# Tuning a nanobody against a bacterial plasmid stabilization protein

The target is a bacterial plasmid stabilization protein, and the binder is a nanobody (VHH).

Target sequence: MYKILIKKSAEKDIDGINEPYLSAIINDIESLKENPRNINVKKLVNKSNEYRLRVGDYRVLFFIEEEEKVIKISRVIHRKDAYK

Starting design: QVKLEESGGGSVQTGGSLRLTCAASGRTAKHLYMGWFRQAPGKEREFVSGINWFGDSTGYADSVKGRFTISRDNAKNTVDLQMNSLKPEDTAIYYCAASPTLSARTRPEDFDYWGQGTQVTVSS

Computed backbone of the complex, before any changes:
Amino acid sequence: MYKILIKKSAEKDIDGINEPYLSAIINDIESLKENPRNINVKKLVNKSNEYRLRVGDYRVLFFIEEEEKVIKISRVIHRKDAYK
Amino acid sequence: QVKLEESGGGSVQTGGSLRLTCAASGRTAKHLYMGWFRQAPGKEREFVSGINWFGDSTGYADSVKGRFTISRDNAKNTVDLQMNSLKPEDTAIYYCAASPTLSARTRPEDFDYWGQGTQVTVSS
């Protein structure tokens, strides 16, 4: 089972998100503990350990440190902001 | 609305241990930053310990580091404070508090929800 660590940048992102989206995002982040490569996850192109979890209109960016079994959540951004 | 309910307080001798539990309930009692505060007679309410929803961030006041351990069980929606090596200066009313944020909070004014408090008394 993987350990979830939330980076400061992601804490700030999450604190600005309202319900019902907040609960959905937190629940789906928690699901990464069991399976960090589920149907909603994509590996980012040209990155060795960077991934994106889709939660509705939000994208959760994270890293997997496979040796330590650690998932580091780096950002939580709305898809409209993902192209800026 | 969030309701917080503390339990586990009581009297022990110096060097003893107590375990406090805070149970959170209510429709919006999810994904909370949870903390413990204490207030001794004639003193201001002070931060003791806090823990975020994922448990990856814990905080402790310097006066309790190494003696107190905070933990949570999200299936039960509870937060525990294990208090070891208790001293008379730990005597206070202990309050559970919660904020609807992921980021850590340590000031009383940053917490939206409060329990009624539980008395901890440590005798010589």

The nanobody is numbered sequentially along its chain, not by an antibody scheme. All structures and binding outcomes here are computed, and none is measured.

The starting design uses all three CDR loops to cover a target strand (I4 to I6) and helical segments spanning E11 to D15 and L22 to E30. In CDR1, H31 hydrogen bonds to target S23 and N27. In CDR2, W53 hydrogen bonds to target E30, F54 sits between strand and helix, and D56 lies along the strand. In CDR3, L102 and S103 meet the helix carrying target D15.

Each trial modifies the baseline, the best design so far, and is compared with it. Substitutions are always in the binder.

## Trial 1: D56L

D56 in CDR2 rests against target L5 and I6 and hydrogen bonds to the I6 backbone. With leucine in its place, predicted binding is weaker.

The variant has no reliable pose. Despite the hydrophobic neighbors, this spot exposes polar backbone, which a greasy side chain may cover without satisfying.

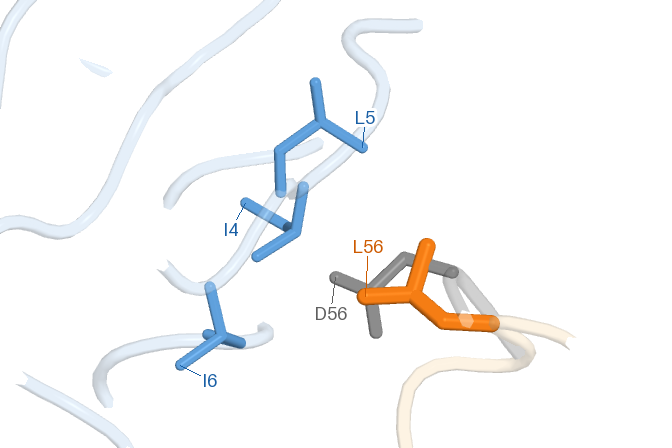
D56L beside target I4, L5 and I6, with the old side chain in gray, the new one in orange and target residues in blue. Throughout, dashed lines are the polar contacts of just the one model drawn; a bond that most other predictions lack is treated as absent in the text.

## Trial 2: L102R

L102 in CDR3 nestles against target I6, E11 and I14, while its backbone hydrogen bonds to D15. Substituting arginine weakens predicted binding.

No dependable complex emerges. The nearby acids might seem to invite a positive charge, but this side chain lies against isoleucines, where a guanidinium group is probably costly to bury.

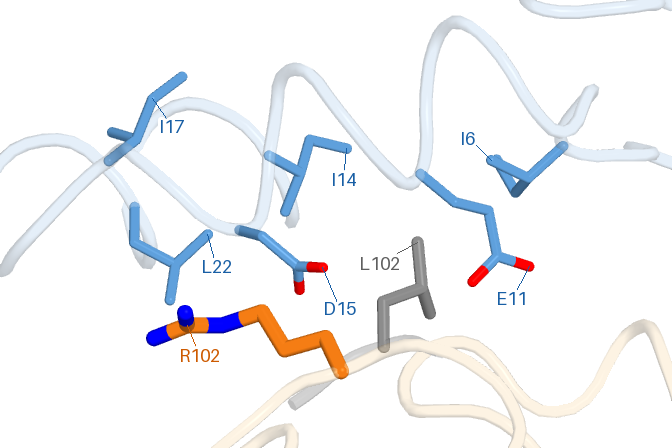
L102R with target I6, E11, I14, D15, I17 and L22.

## Trial 3: D56F

Phenylalanine now replaces the aspartate that touches target L5 and I6 and bonds to the strand's backbone. Predicted binding comes out weaker.

The placement is again uncertain. Both aliphatic and aromatic replacements have lost ground, suggesting that this strand edge does not reward hydrophobic bulk.

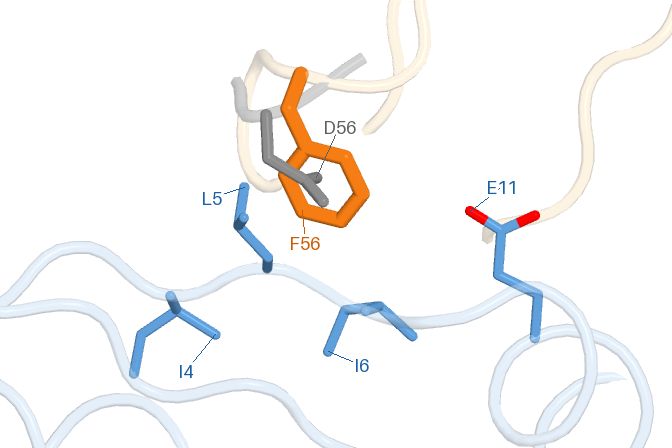
D56F with target I4, L5, I6 and E11.

## Trial 4: F54I

F54 in CDR2 reaches target I4, I6, I26, I29 and E30. Exchanging it for isoleucine gives weaker predicted binding.

The model cannot settle on a pose. Isoleucine is still hydrophobic, but it is shorter and branched, and probably cannot span the patch from strand to helix as the flat ring does.

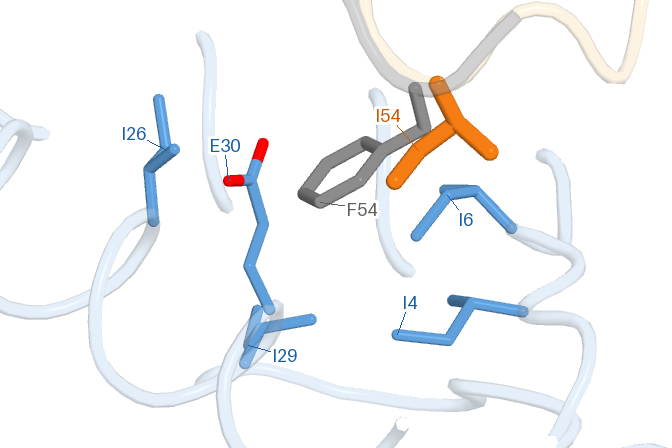
F54I among target I4, I6, I26, I29 and E30.

## Trial 5: H31W

H31 in CDR1 touches target S23 and I26 and hydrogen bonds to S23 and N27. With tryptophan here, predicted binding is stronger, and H31W enters the baseline.

W31 itself makes no consistent contact with the target. Instead, binder L32 now lies against target L22 and I26, and binder W53 also reaches I26. The benefit seems indirect: the loops may resettle, trading exposed hydrogen bonds for hydrophobic packing.

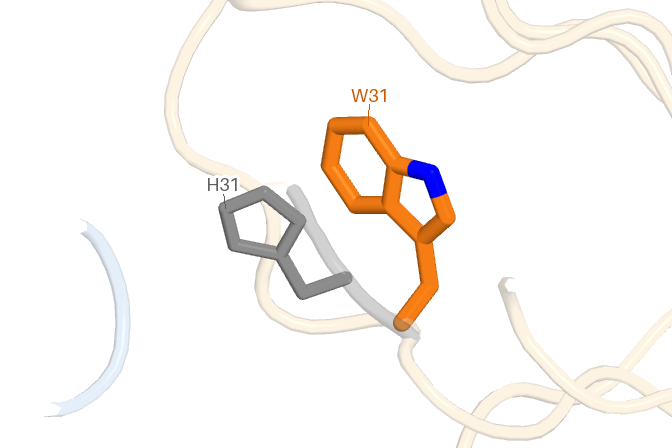
H31W, with the old binder laid onto the new pose and no target residue near enough to draw.

## Trial 6: F54Y, D56W and L102W

Three positions change together. F54 covers target I4, I6, I26 and I29, D56 lies along L5 and I6, and L102 meets I6, E11, I14 and D15. Predicted binding is much weaker.

No trustworthy pose remains, and the loss cannot be assigned to one substitution. Tryptophan at 56 repeats the bulk that fared poorly before, while the tyrosine hydroxyl or the indole at 102 could also crowd the interface.

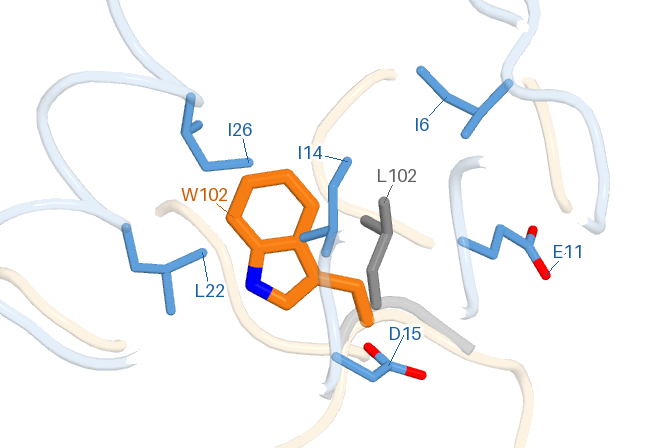
L102W, with the variant laid onto the earlier design's pose, near target I6, E11, I14, D15, L22 and I26.

## Trial 7: S103T

S103 in CDR3 hydrogen bonds to target D15 through both its backbone and its side chain. Threonine adds only a methyl group, and predicted binding becomes far weaker.

The complex is no longer modelled with confidence. The hydroxyl survives, so shape is the likely problem: branching may turn it away from D15 or strain the loop. A chemically conservative substitution can still be geometrically disruptive.

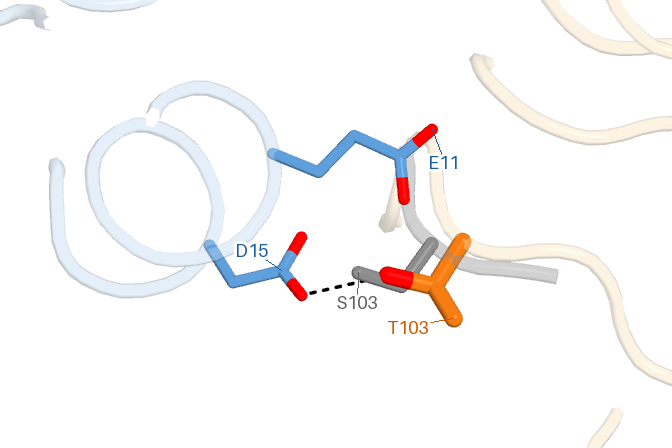
S103T beside target E11 and D15.

## Trial 8: A29L

A29 in CDR1 has no lasting contact with the target. Enlarging it to leucine makes predicted binding much weaker.

The variant lacks a well-defined pose, and the contacts do not explain why. Perhaps the larger residue disturbs the conformation of CDR1.

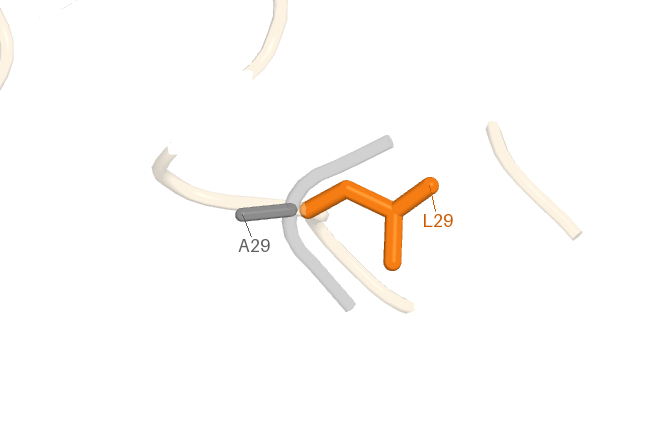
A29L, with no target residue close enough to draw.

## Trial 9: D56S, S57T and T101K

In CDR2, D56 lies along target L5 and I6, and S57 only grazes E11. In CDR3, T101 leans on target D15. Together the substitutions strengthen predicted binding, and all three are carried forward.

S56 keeps the contact with L5 but gives up the bond to the I6 backbone, which is therefore dispensable in this setting. T57 hydrogen bonds to E11, and K101 touches D15 and bonds to its backbone. Elsewhere, binder N52 gains a hydrogen bond to E11, binder R105 forms a salt bridge with D15, and binder L102 loses touch with I6.

Removing an acid and adding a base plausibly suits this acidic helix, though no single substitution can take the credit.

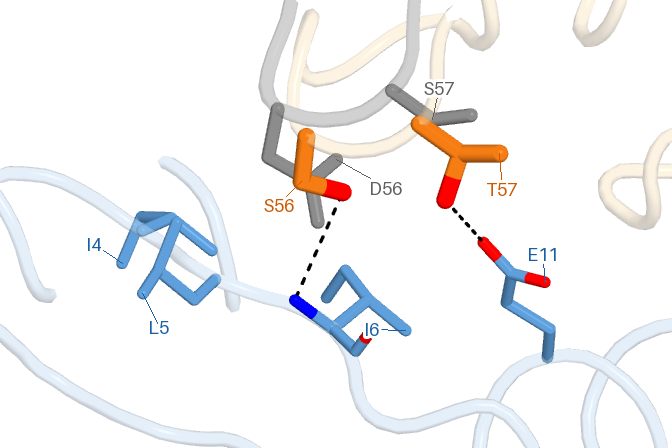
D56S and S57T with target I4, L5, I6 and E11.

## Trial 10: L32D

L32 in CDR1 sits against target L22 and I26. When it becomes aspartate, predicted binding is far weaker.

D32 holds no regular contact with the target. A carboxylate prefers water to these nonpolar side chains, so the substitution probably removes an important hydrophobic anchor.

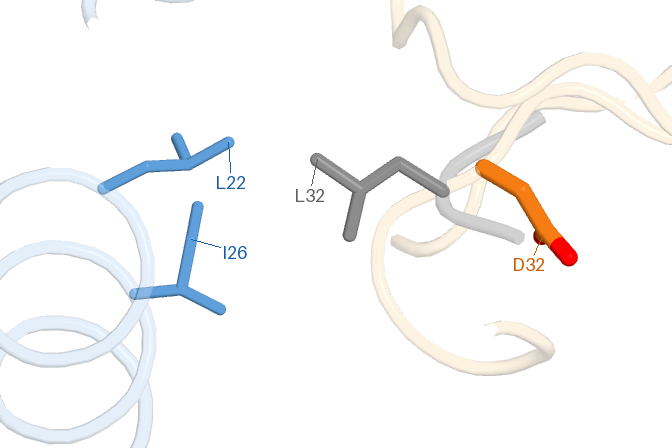
L32D beside target L22 and I26.

## Trial 11: K101R

K101 rests on target D15 and hydrogen bonds to its backbone. Arginine leaves predicted binding essentially unchanged, and the baseline keeps lysine.

R101 makes the same contacts. Either long, basic side chain can apparently reach that backbone and donate a hydrogen bond.

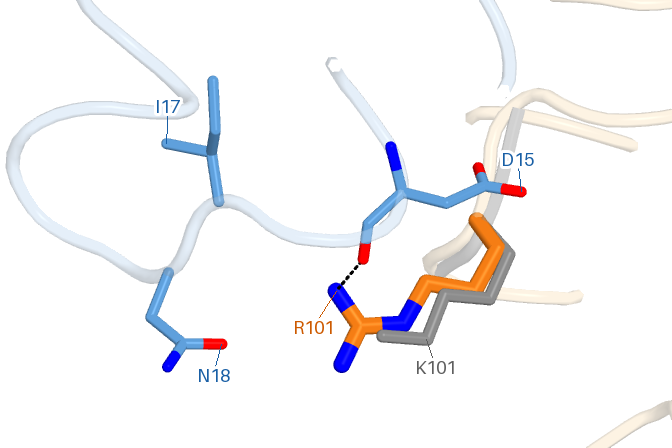
K101R with target D15, I17 and N18.

## Trial 12: R105S

R105 in CDR3 forms a salt bridge with target D15. With serine instead, predicted binding is about the same, and arginine stays.

S105 does not engage the target, so the bridge disappears at little apparent cost. D15 has other partners in CDR3, and an ion pair near solvent often contributes less than its appearance suggests.

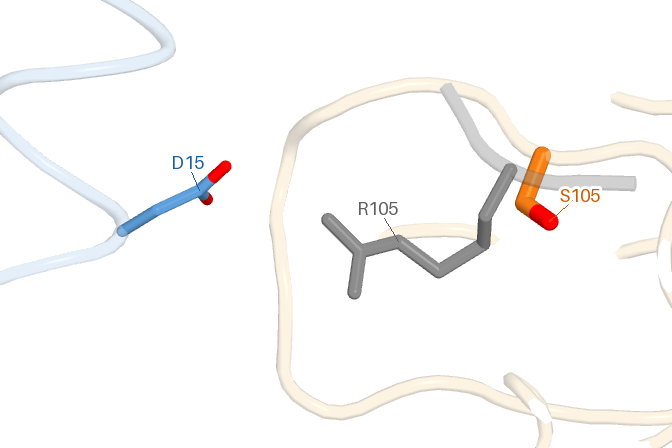
R105S near target D15.

## Trial 13: F54I, L102G and S103K

F54 spans target I4, I6, I26, I29 and E30, L102 touches E11 and I14, and both L102 and S103 hydrogen bond to D15. Replacing all three produces much weaker predicted binding.

There is no credible pose to inspect. F54I was already unfavorable alone, glycine removes the side chain at 102, and lysine removes the hydroxyl at 103. Each could contribute, but their effects cannot be separated.

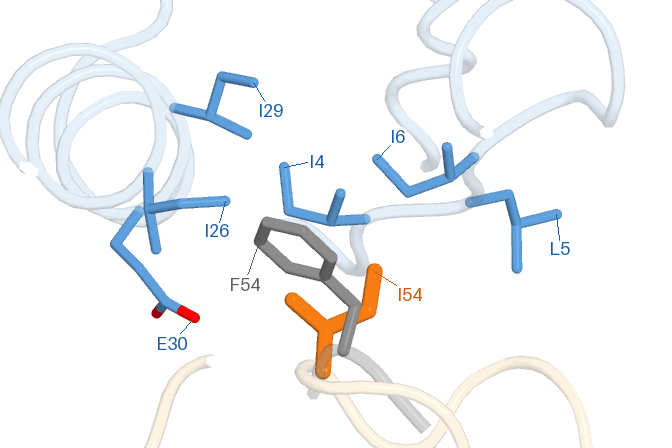
F54I, with the variant laid onto the earlier design's pose, among target I4, L5, I6, I26, I29 and E30.

## Trial 14: W53Y, F54D and L102I

W53 touches target I26 and hydrogen bonds to E30, F54 fills the neighboring hydrophobic patch, and L102 meets E11, I14 and D15. For this combination, predicted binding is far weaker.

The nanobody shifts. D54 only brushes target K3 and L5, Y53 moves onto I6 and bonds to its backbone, and I102 retains leucine's contacts. Binder W31 reaches I4 and I6, and binder K30 forms a salt bridge with E30. Meanwhile, binder A29 leaves L22, a contact it makes in the current baseline, and binder L32 leaves L22 and I26.

Putting a charge in place of the F54 ring is a plausible cause, though it is not isolated. The new contacts evidently do not make up for those lost.

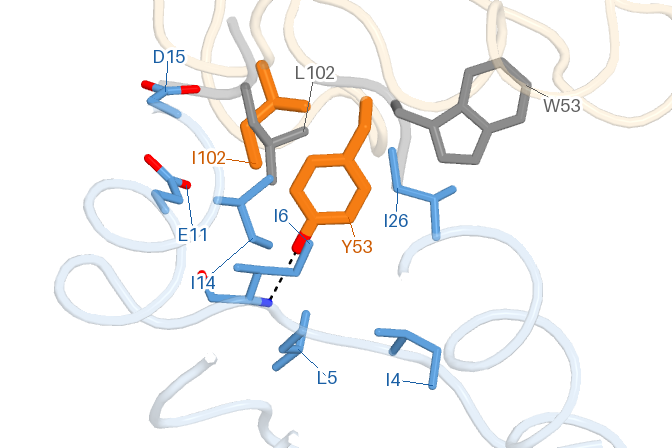
L102I and W53Y with target I4, L5, I6, E11, I14, D15 and I26.

## Trial 15: T57N

T57 in CDR2 hydrogen bonds to target E11. Asparagine makes no appreciable difference to predicted binding, so threonine remains.

N57 preserves the bond, and binder W53 picks up packing against target E30. A hydroxyl and an amide seem equally suitable donors for this glutamate.

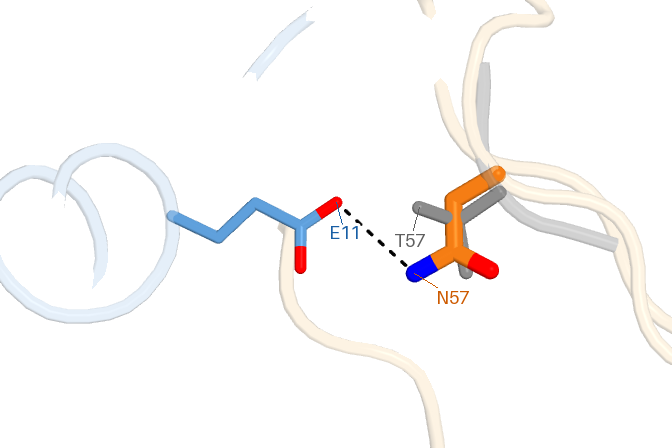
T57N beside target E11.

## Trial 16: W31L

W31 in CDR1 has no persistent contact with the target. Changing it to leucine yields stronger predicted binding, and L31 joins the baseline.

Leucine makes no stable contact either. Its neighbor, binder K30, now lies against target S23 and I26 and hydrogen bonds to N27, while binder A29 leaves L22. K30 thus serves the residues that H31 originally met. As with tryptophan, position 31 probably acts by influencing how the loop presents its other side chains.

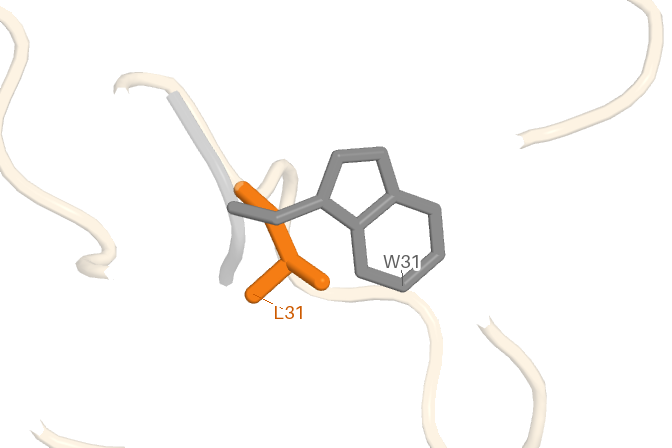
W31L, with no target residue within drawing range.

## Trial 17: L102F

L102 touches target E11 and I14, with its backbone bonded to D15. Predicted binding holds level with phenylalanine, and leucine is retained.

F102 keeps these contacts and extends to target I6, while binder A29 touches target E19. The site appears to accept either hydrophobic side chain, in contrast to arginine, but the added contact brings no clear gain.

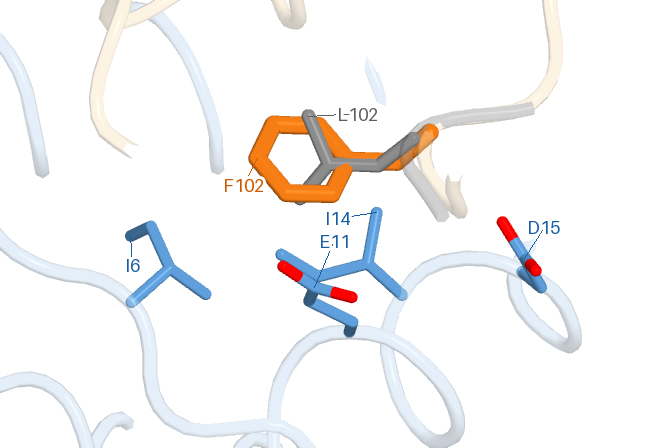
L102F with target I6, E11, I14 and D15.

## The final design

The best design is the one from trial 16, carrying H31L, D56S, S57T and T101K relative to the start. Its predicted binding is much stronger than the starting design's, and its interface is modelled with confidence.

Final sequence: QVKLEESGGGSVQTGGSLRLTCAASGRTAKLLYMGWFRQAPGKEREFVSGINWFGSTTGYADSVKGRFTISRDNAKNTVDLQMNSLKPEDTAIYYCAASPKLSARTRPEDFDYWGQGTQVTVSS

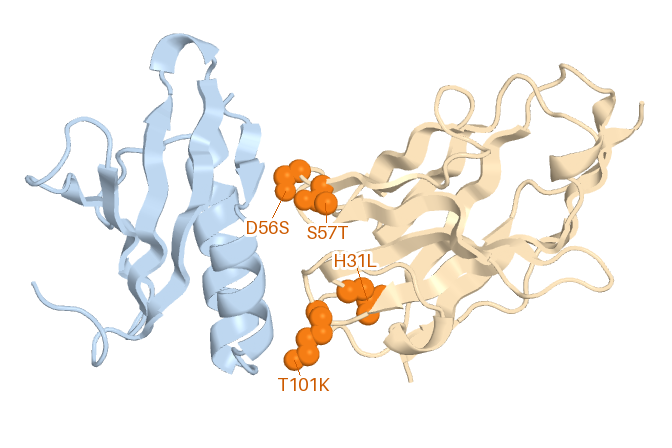
The final complex, with the target in pale blue, the binder in pale orange and side chains that differ from the start as orange spheres.

## What this target wants

The predictions favor hydrophobic cover across the target's strand and helices. Binder position 54 does best with phenylalanine, spanning target I4, I6, I26 and I29. Leucine at 32 covers target L22 and I26, supported by W53, and leucine or phenylalanine at 102 suits target I14.

Around this core, they favor well-placed hydrogen bond donors: serine at 103 and lysine or arginine at 101 for target D15, threonine or asparagine at 57 for target E11, and K30 for target N27. The salt bridge from R105 appears optional. Position 56 fares best small and polar, and leucine is the best residue tried at 31, apparently through its effect on the loop.

The predictions argue against charge at the hydrophobic positions 32, 54 and 102, hydrophobic bulk at 56, isoleucine at 54, and even the extra methyl of threonine at 103. They also disfavor leucine at 29, a reminder that a residue with little target contact is not necessarily free to change.